Researcher: The target is a HicB-like antitoxin domain-containing protein from Desulfobacteria, possibly a single domain of it: MQRNADDYAALPYRVEITAIAQEEGGGYLARLPQFGRLGILGDGETPEEALRELEAAKRERFAEYLAEERAIPEPET

The starting binder is a nanobody: QVQLVESGGGLVQAGGSLRLSCAASGYLSLVYPMGWYRQAPGKERELVAGIYLEDGVTYYADSVKGRFTISRDNAKNTVYLQMNSLKPEDTAVYYCAAKVVGGRGKAYWGQGTQVTVSS

Co-folded model of the target and the binder:
């Protein structure tokens, strides 16, 4: 059974949350570092908002990977 | 602090081709995807195509899939939209957009370039 985008989004990829410098707009950036510096990410005024945006971004981005038949790596341990 | 300059628009007959360019300058380290939108008179601005700069994944509106191709030249900080098999309904002002981290969906927009497809 092949995974769909929601299945991939549920996998335990590591998440990093960092503050965005005020001179760069402020707020918080949540991202999946395994996918590069600015690969799969969400941002918001609070860490919680950034995480919500990241969760939405994961589903969208994984759906786009699958539509282009691009491989999605397993979470690194 | 990001400036986007479109070029390549013009008048073309149906079935023809055009290539749009968007050169980005300014503070680019937080630019995340770039893309093209279009707006015909009296209509809402709509997505045409986009490209994620980190991994090169592209996405297209259904109405242009198979006819338009977005690409990027990383060395020139430029994205391109190759438009083939143009139809009169493709007539619009085409805008380049760059979304940046830290703007809560904030996008920088170019001035727009007119594309007119005559039958």
């Amino acid at each position: 059974m092949q995974r769909n985008a929601d299945d991939y989004a549920a996998l335990p990829y590591r998440v990093e949350i960092t503050a965005i410098a005020q001179e760069e707009g402020g707020g918080y950036l949540a991202r999946l570092p395994q996918f590069g510096r600015l690969g799969i990410l969400g941002d918001g005024e609070t860490p919680e908002e950034a995480l919500r945006e990241l969760e939405a971004a994961k589903r969208e981005r994984f759906a786009e990977y699958l539509a282009e038949e691009r491989a999605i790596p397993e979470p690194e341990t | 602090q990001v400036q986007l300059v479109e070029s390549g628009g013009g008048l073309v007959q149906a079935g023809g081709s055009l290539r749009l360019s968007c050169a980005a300058s300014g503070y680019l380290s937080l630019v995340y995807p770039m893309g093209w939108y279009r707006q015909a008179p009296g209509k809402e601005r709509e997505l045409v195509a986009g490209i994620y700069l980190e991994d090169g994944v592209t996405y297209y509106a259904d109405s242009v899939k198979g006819r338009f191709t977005i690409s990027r030249d990383n060395a020139k900080n430029t994205v391109y939209l190759q438009m083939n098999s143009l139809k009169p309904e493709d007539t619009a002002v085409y805008y380049c957009a760059a979304k940046v981290v830290g703007g809560r969906g904030k996008a920088y927009w170019g001035q727009g370039t007119q594309v007119t497809v005559s039958s």

Numbering each chain sequentially, without an antibody scheme, how does it sit?

Modeller: Nothing here has been made or assayed; structures and outcomes alike are predictions. In CDR1, Y27 and L30 meet target E24, and Y32 rests on target L41. CDR2 lies against the target helix bearing R61, E64, Y65 and E68. In CDR3, V101 touches target I20 and L29, while G102 and R104 hydrogen-bond through their backbones to D43 on a target strand. Each substitution goes into the template, the best design so far.

Researcher: What does S29D/T58K do?

Modeller: It is far superior by the score and becomes the template. Binder position 29 keeps its backbone hydrogen bond to target R37, and K58 bonds to target E68 through its backbone. Each new charge sits near an opposite one, which plausibly helps, but neither substitution can be credited alone.

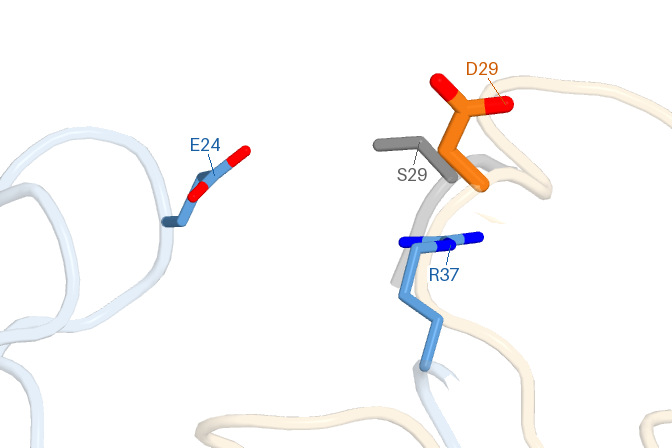
S29D is shown with the old side chain gray, the new one orange, and target E24 and R37 blue. These views use one predicted model apiece and draw its polar contacts as dashes; the text goes by what most predictions agree on, which may be fewer bonds.

Researcher: And G56P, in CDR2?

Modeller: That is predicted to be severely damaging. G56 only grazes target R70, yet with proline no reliable binding arrangement emerges. The loop may need a backbone shape that glycine allows and proline forbids.

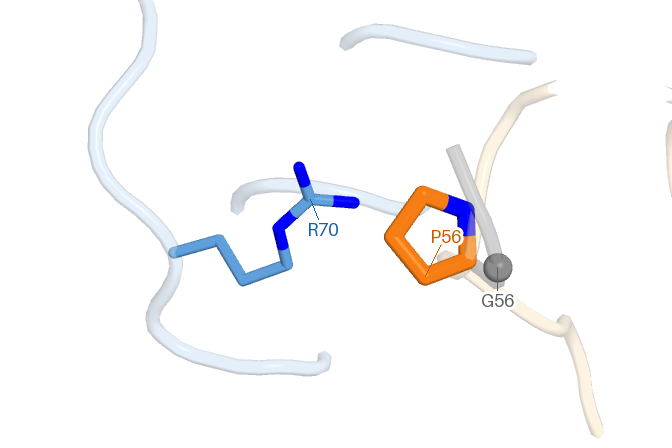
G56P is shown with target R70.

Researcher: What about Y52I?

Modeller: By the score, it is much inferior. Y52 lies against target R61 and E64 and hydrogen-bonds to E64. Isoleucine offers neither the ring nor the hydroxyl, which may be why this design cannot be placed with confidence.

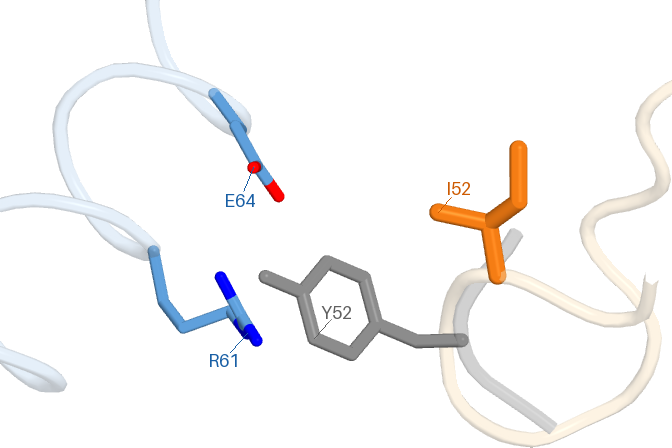
Y52I appears beside target R61 and E64.

Researcher: How does R104D fare, in CDR3?

Modeller: It is predicted to be very damaging. In the template, R104 forms a salt bridge with target E45, rests on target G44, and hydrogen-bonds to target G26 and D43. Aspartate holds no lasting contact, probably being too short and repelled by the acids. New contacts from binder Y32, V101 and G103 do not compensate.

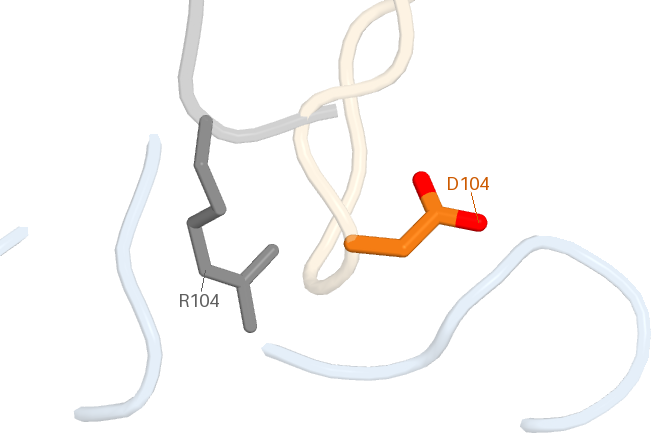
R104D is shown with the old binder laid onto the new pose and no target residue near enough to draw.

Researcher: And D55N/R104K?

Modeller: The pair is far inferior by the score, with no dependable placement. Binder D55 makes a salt bridge to target R61 and hydrogen bonds to target Y65 and R70. Asparagine removes its charge, while lysine stays positive but lacks arginine's broad hydrogen-bonding head. Either could be responsible.

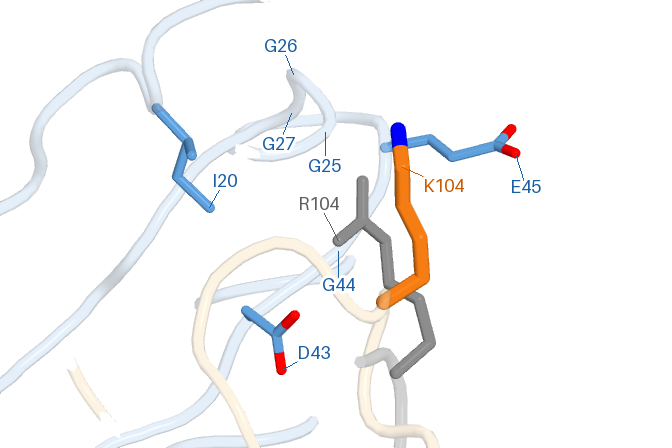
R104K is shown among target residues including G26, D43, G44 and E45.

Researcher: What happens with G102Y?

Modeller: The prediction is that it is highly damaging. Tyrosine reaches target I20, E24 and L29, but glycine's backbone bond to target D43 disappears. Binder Y27 and L30 also lose contacts with E24, and V101 with I20, so the ring seems to displace its own neighbours.

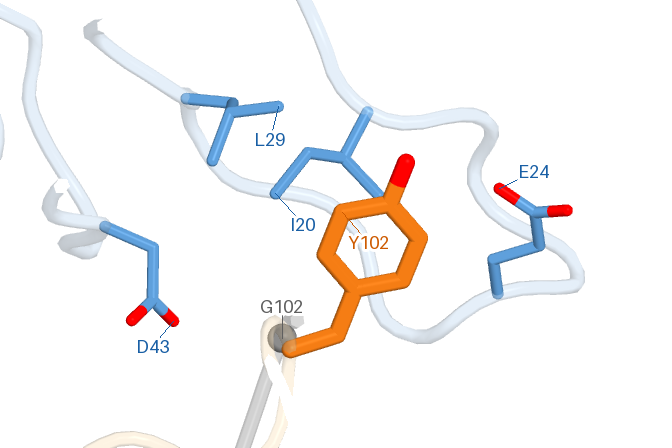
G102Y is drawn with target I20, E24, L29 and D43.

Researcher: What of D55V/G103S?

Modeller: This design is much inferior by the score, and its position on the target is uncertain. Valine cannot reproduce the side-chain bonds of D55 to target R61 and Y65. G103 merely brushes target D43, though serine might restrict the loop. The two effects cannot be separated.

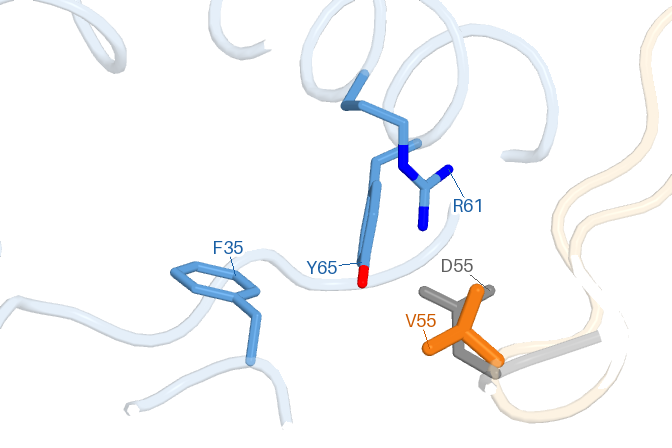
D55V is laid onto the earlier design's pose, with target F35, R61 and Y65.

Researcher: And Y52N/R104S?

Modeller: Together they are predicted to be severely damaging. The nanobody sits differently: N52 has no stable contact, and S104 meets target E53 and A56 instead of the region around target E45. Shortening two interface side chains at once probably leaves too little to hold the original arrangement.

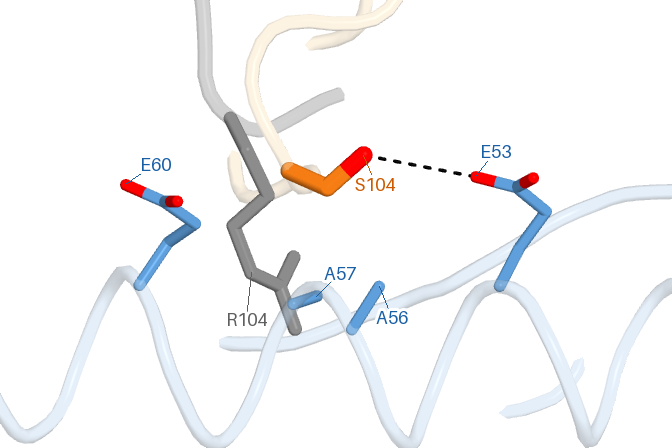
R104S is shown with the old binder laid onto the new pose, beside target E53, A56, A57 and E60.

Researcher: How about G103Y?

Modeller: It is inferior by the score. Tyrosine only skims target G25 and D43, adding little to what glycine does, while binder V101 trades target I20 for L41. The bulk may shift CDR3 without finding a surface to fit.

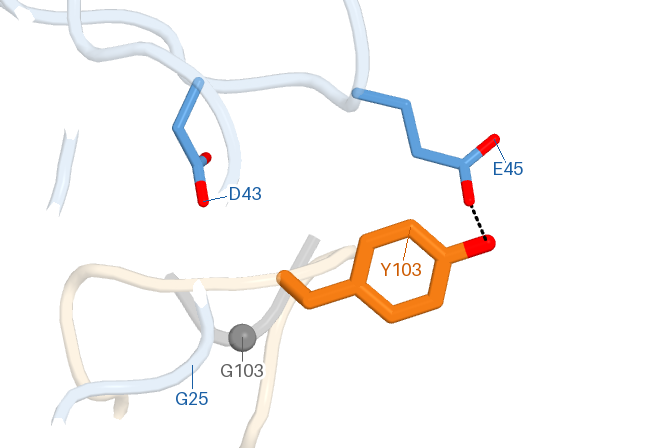
G103Y appears with target G25, D43 and E45.

Researcher: What does R104E give?

Modeller: It is predicted to be strongly damaging, and no trustworthy complex results. Glutamate is longer than aspartate but still puts a negative charge where arginine pairs with target E45. Both results suggest that this acidic patch disfavors another acid.

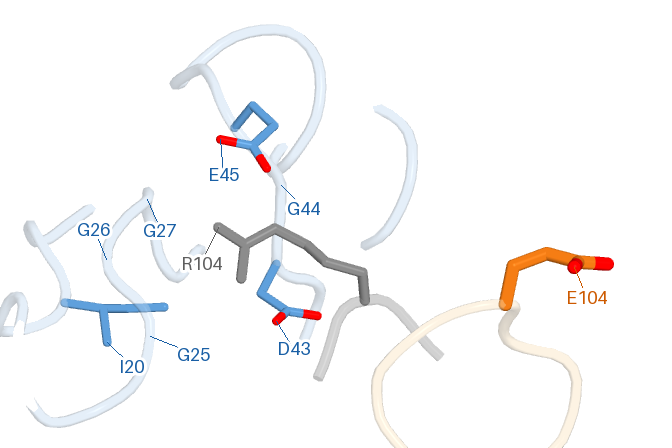
R104E is laid onto the earlier design's pose, near target G26, D43, G44 and E45.

Researcher: And E54R/D55L?

Modeller: By the score it is far inferior, and its placement is unresolved. Binder E54 fits against the target loop at G36, L38 and G39, hydrogen-bonding to the L38 backbone. Arginine may not fit there, and leucine cannot keep the salt bridge to target R61. Either or both could matter.

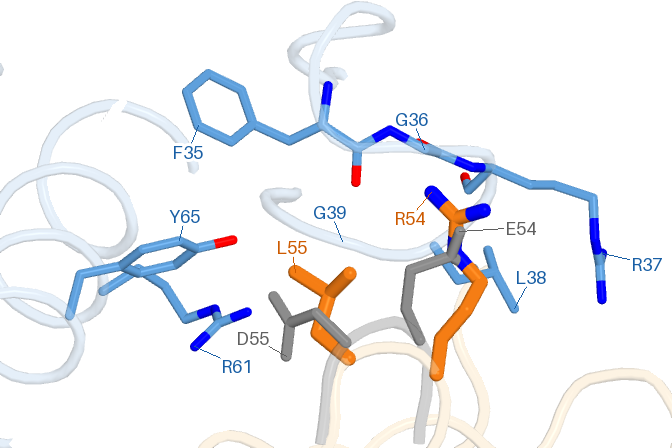
E54R/D55L is laid onto the earlier design's pose, with target residues including G36, L38, G39, R61 and Y65.

Researcher: What about K58T/G103R?

Modeller: That combination is predicted to be very damaging. The restored threonine still bonds to target E68 but lacks lysine's charge, and R103 hardly reaches target D43. Binder D29 now lies near the like charge of target E24, and V101 loses target I20. These shifts may contribute, but neither substitution is isolated.

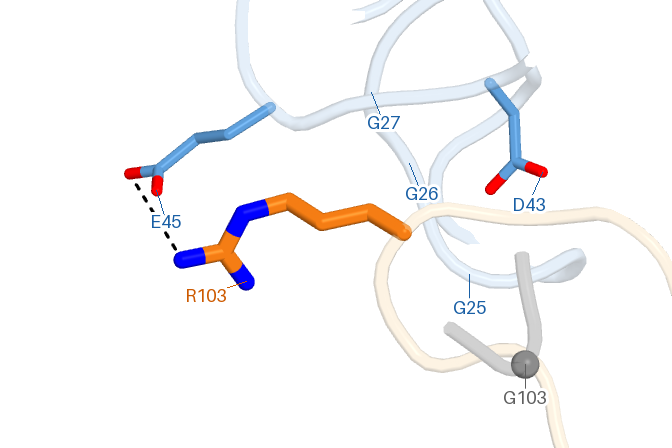
G103R is shown with the old binder laid onto the new pose, near target G25, G26, G27, D43 and E45.

Researcher: How does V57Y do?

Modeller: It comes out much inferior by the score. Valine nestles against target E64, Y65 and R70, whereas tyrosine lies on target E68 and R70. Binder D55 swaps its backbone bond to R70 for a salt bridge, and Y27 loses its bond to target E24. The ring is probably too large for valine's niche.

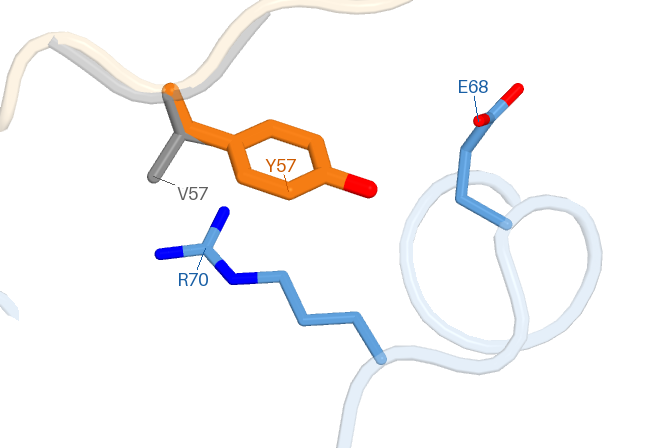
V57Y is shown with the old binder laid onto the new pose, beside target E68 and R70.

Researcher: And G102T?

Modeller: Threonine is predicted to be highly damaging. It touches target I20 and bonds to the backbone of target E24, but the bond to target D43 goes, and binder V101 loses I20. As with tyrosine, the new contacts seem worth less than the old.

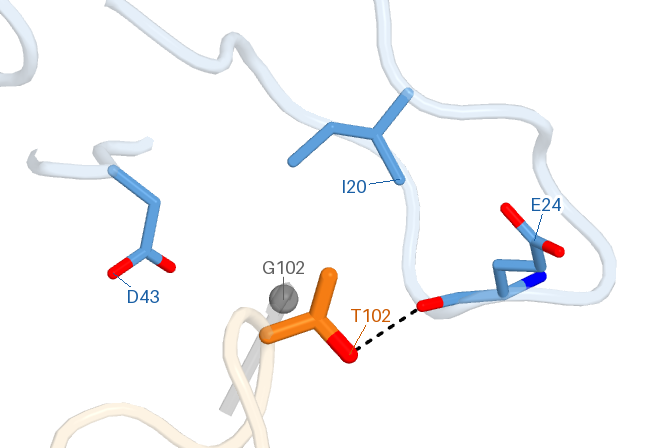
G102T is drawn with target I20, E24 and D43.

Researcher: What does P33D do, in CDR1?

Modeller: It is predicted to be advantageous, and joins S29D/T58K in the template. Neither proline nor aspartate contacts the target consistently, although binder D55 gains packing against target Y65. The effect may be indirect; the contacts do not really explain it.

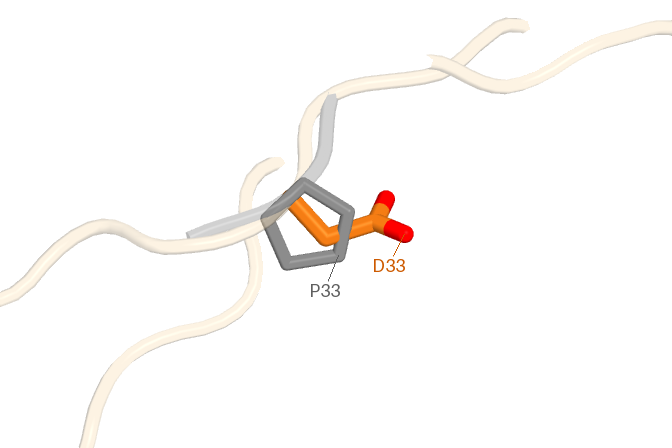
P33D is shown with no target residue close enough to draw.

Researcher: And E54D/V101F on that template?

Modeller: It is far inferior by the score, with no convincing fit. Aspartate shortens the reach toward target G36, L38 and G39, while phenylalanine may crowd the patch of target I20, L29 and L38 that valine occupies. The blame cannot be divided.

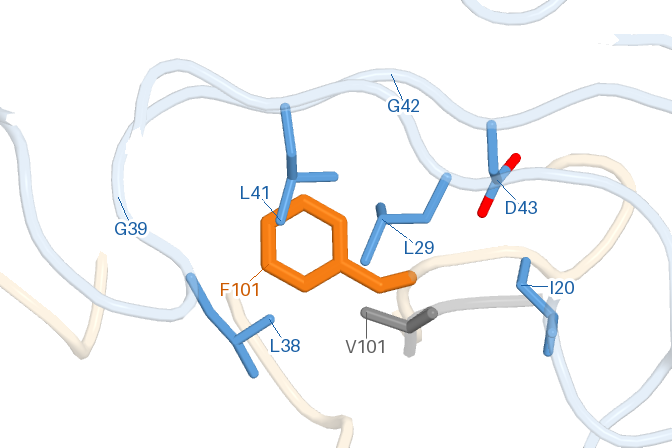
V101F is laid onto the earlier design's pose, among target residues including I20, L29, L38 and L41.

Researcher: What about G102M?

Modeller: It is predicted to be damaging. Methionine keeps the backbone bond to target D43 and adds packing around target I20, G27 and G44. However, binder R104 loses its bonds to target G26 and D43 and its contact with G44, suggesting that the two compete for space.

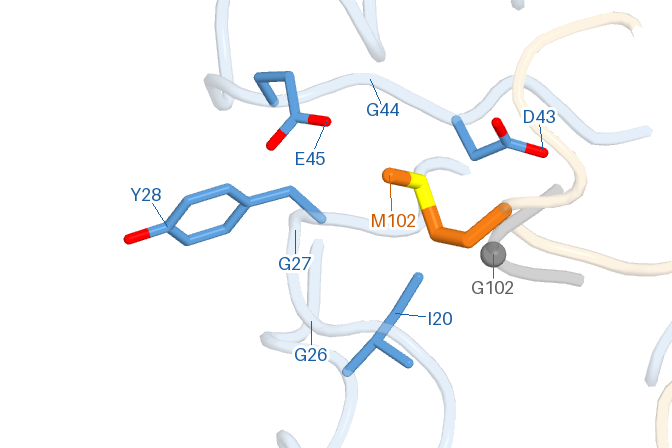
G102M appears with target residues including I20, G26, G27, D43 and G44.

Researcher: Which design is best overall?

Modeller: S29D/P33D/T58K, far superior to the start by the score and with a confidently modelled interface: QVQLVESGGGLVQAGGSLRLSCAASGYLDLVYDMGWYRQAPGKERELVAGIYLEDGVKYYADSVKGRFTISRDNAKNTVYLQMNSLKPEDTAVYYCAAKVVGGRGKAYWGQGTQVTVSS

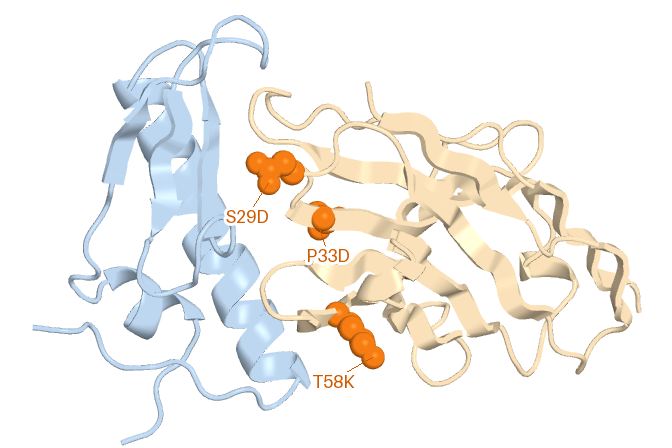
The final complex shows the target pale blue and the binder pale orange, with the S29D/P33D/T58K side chains as orange spheres.

Researcher: So what does this target want from a binder?

Modeller: At the target helix, the predictions favor a tyrosine at binder position 52 against R61 and E64, and a compact valine at 57. They also favor keeping binder D55, paired with target R61, along with E54 on the target loop and V101 on the hydrophobic patch, though those three are changed only alongside other substitutions. In CDR3 they favor arginine at 104, facing target E45, and glycines at 102 and 103, which seem to let the backbone approach target D43.

Binder D29 near target R37 and binder K58 near target E68 are favored as a pair, and binder D33 is favored without any steady contact. The predictions argue against acids at 104, proline at 56, a large ring at 57, and side chains at 102 that gain contacts at their neighbours' expense.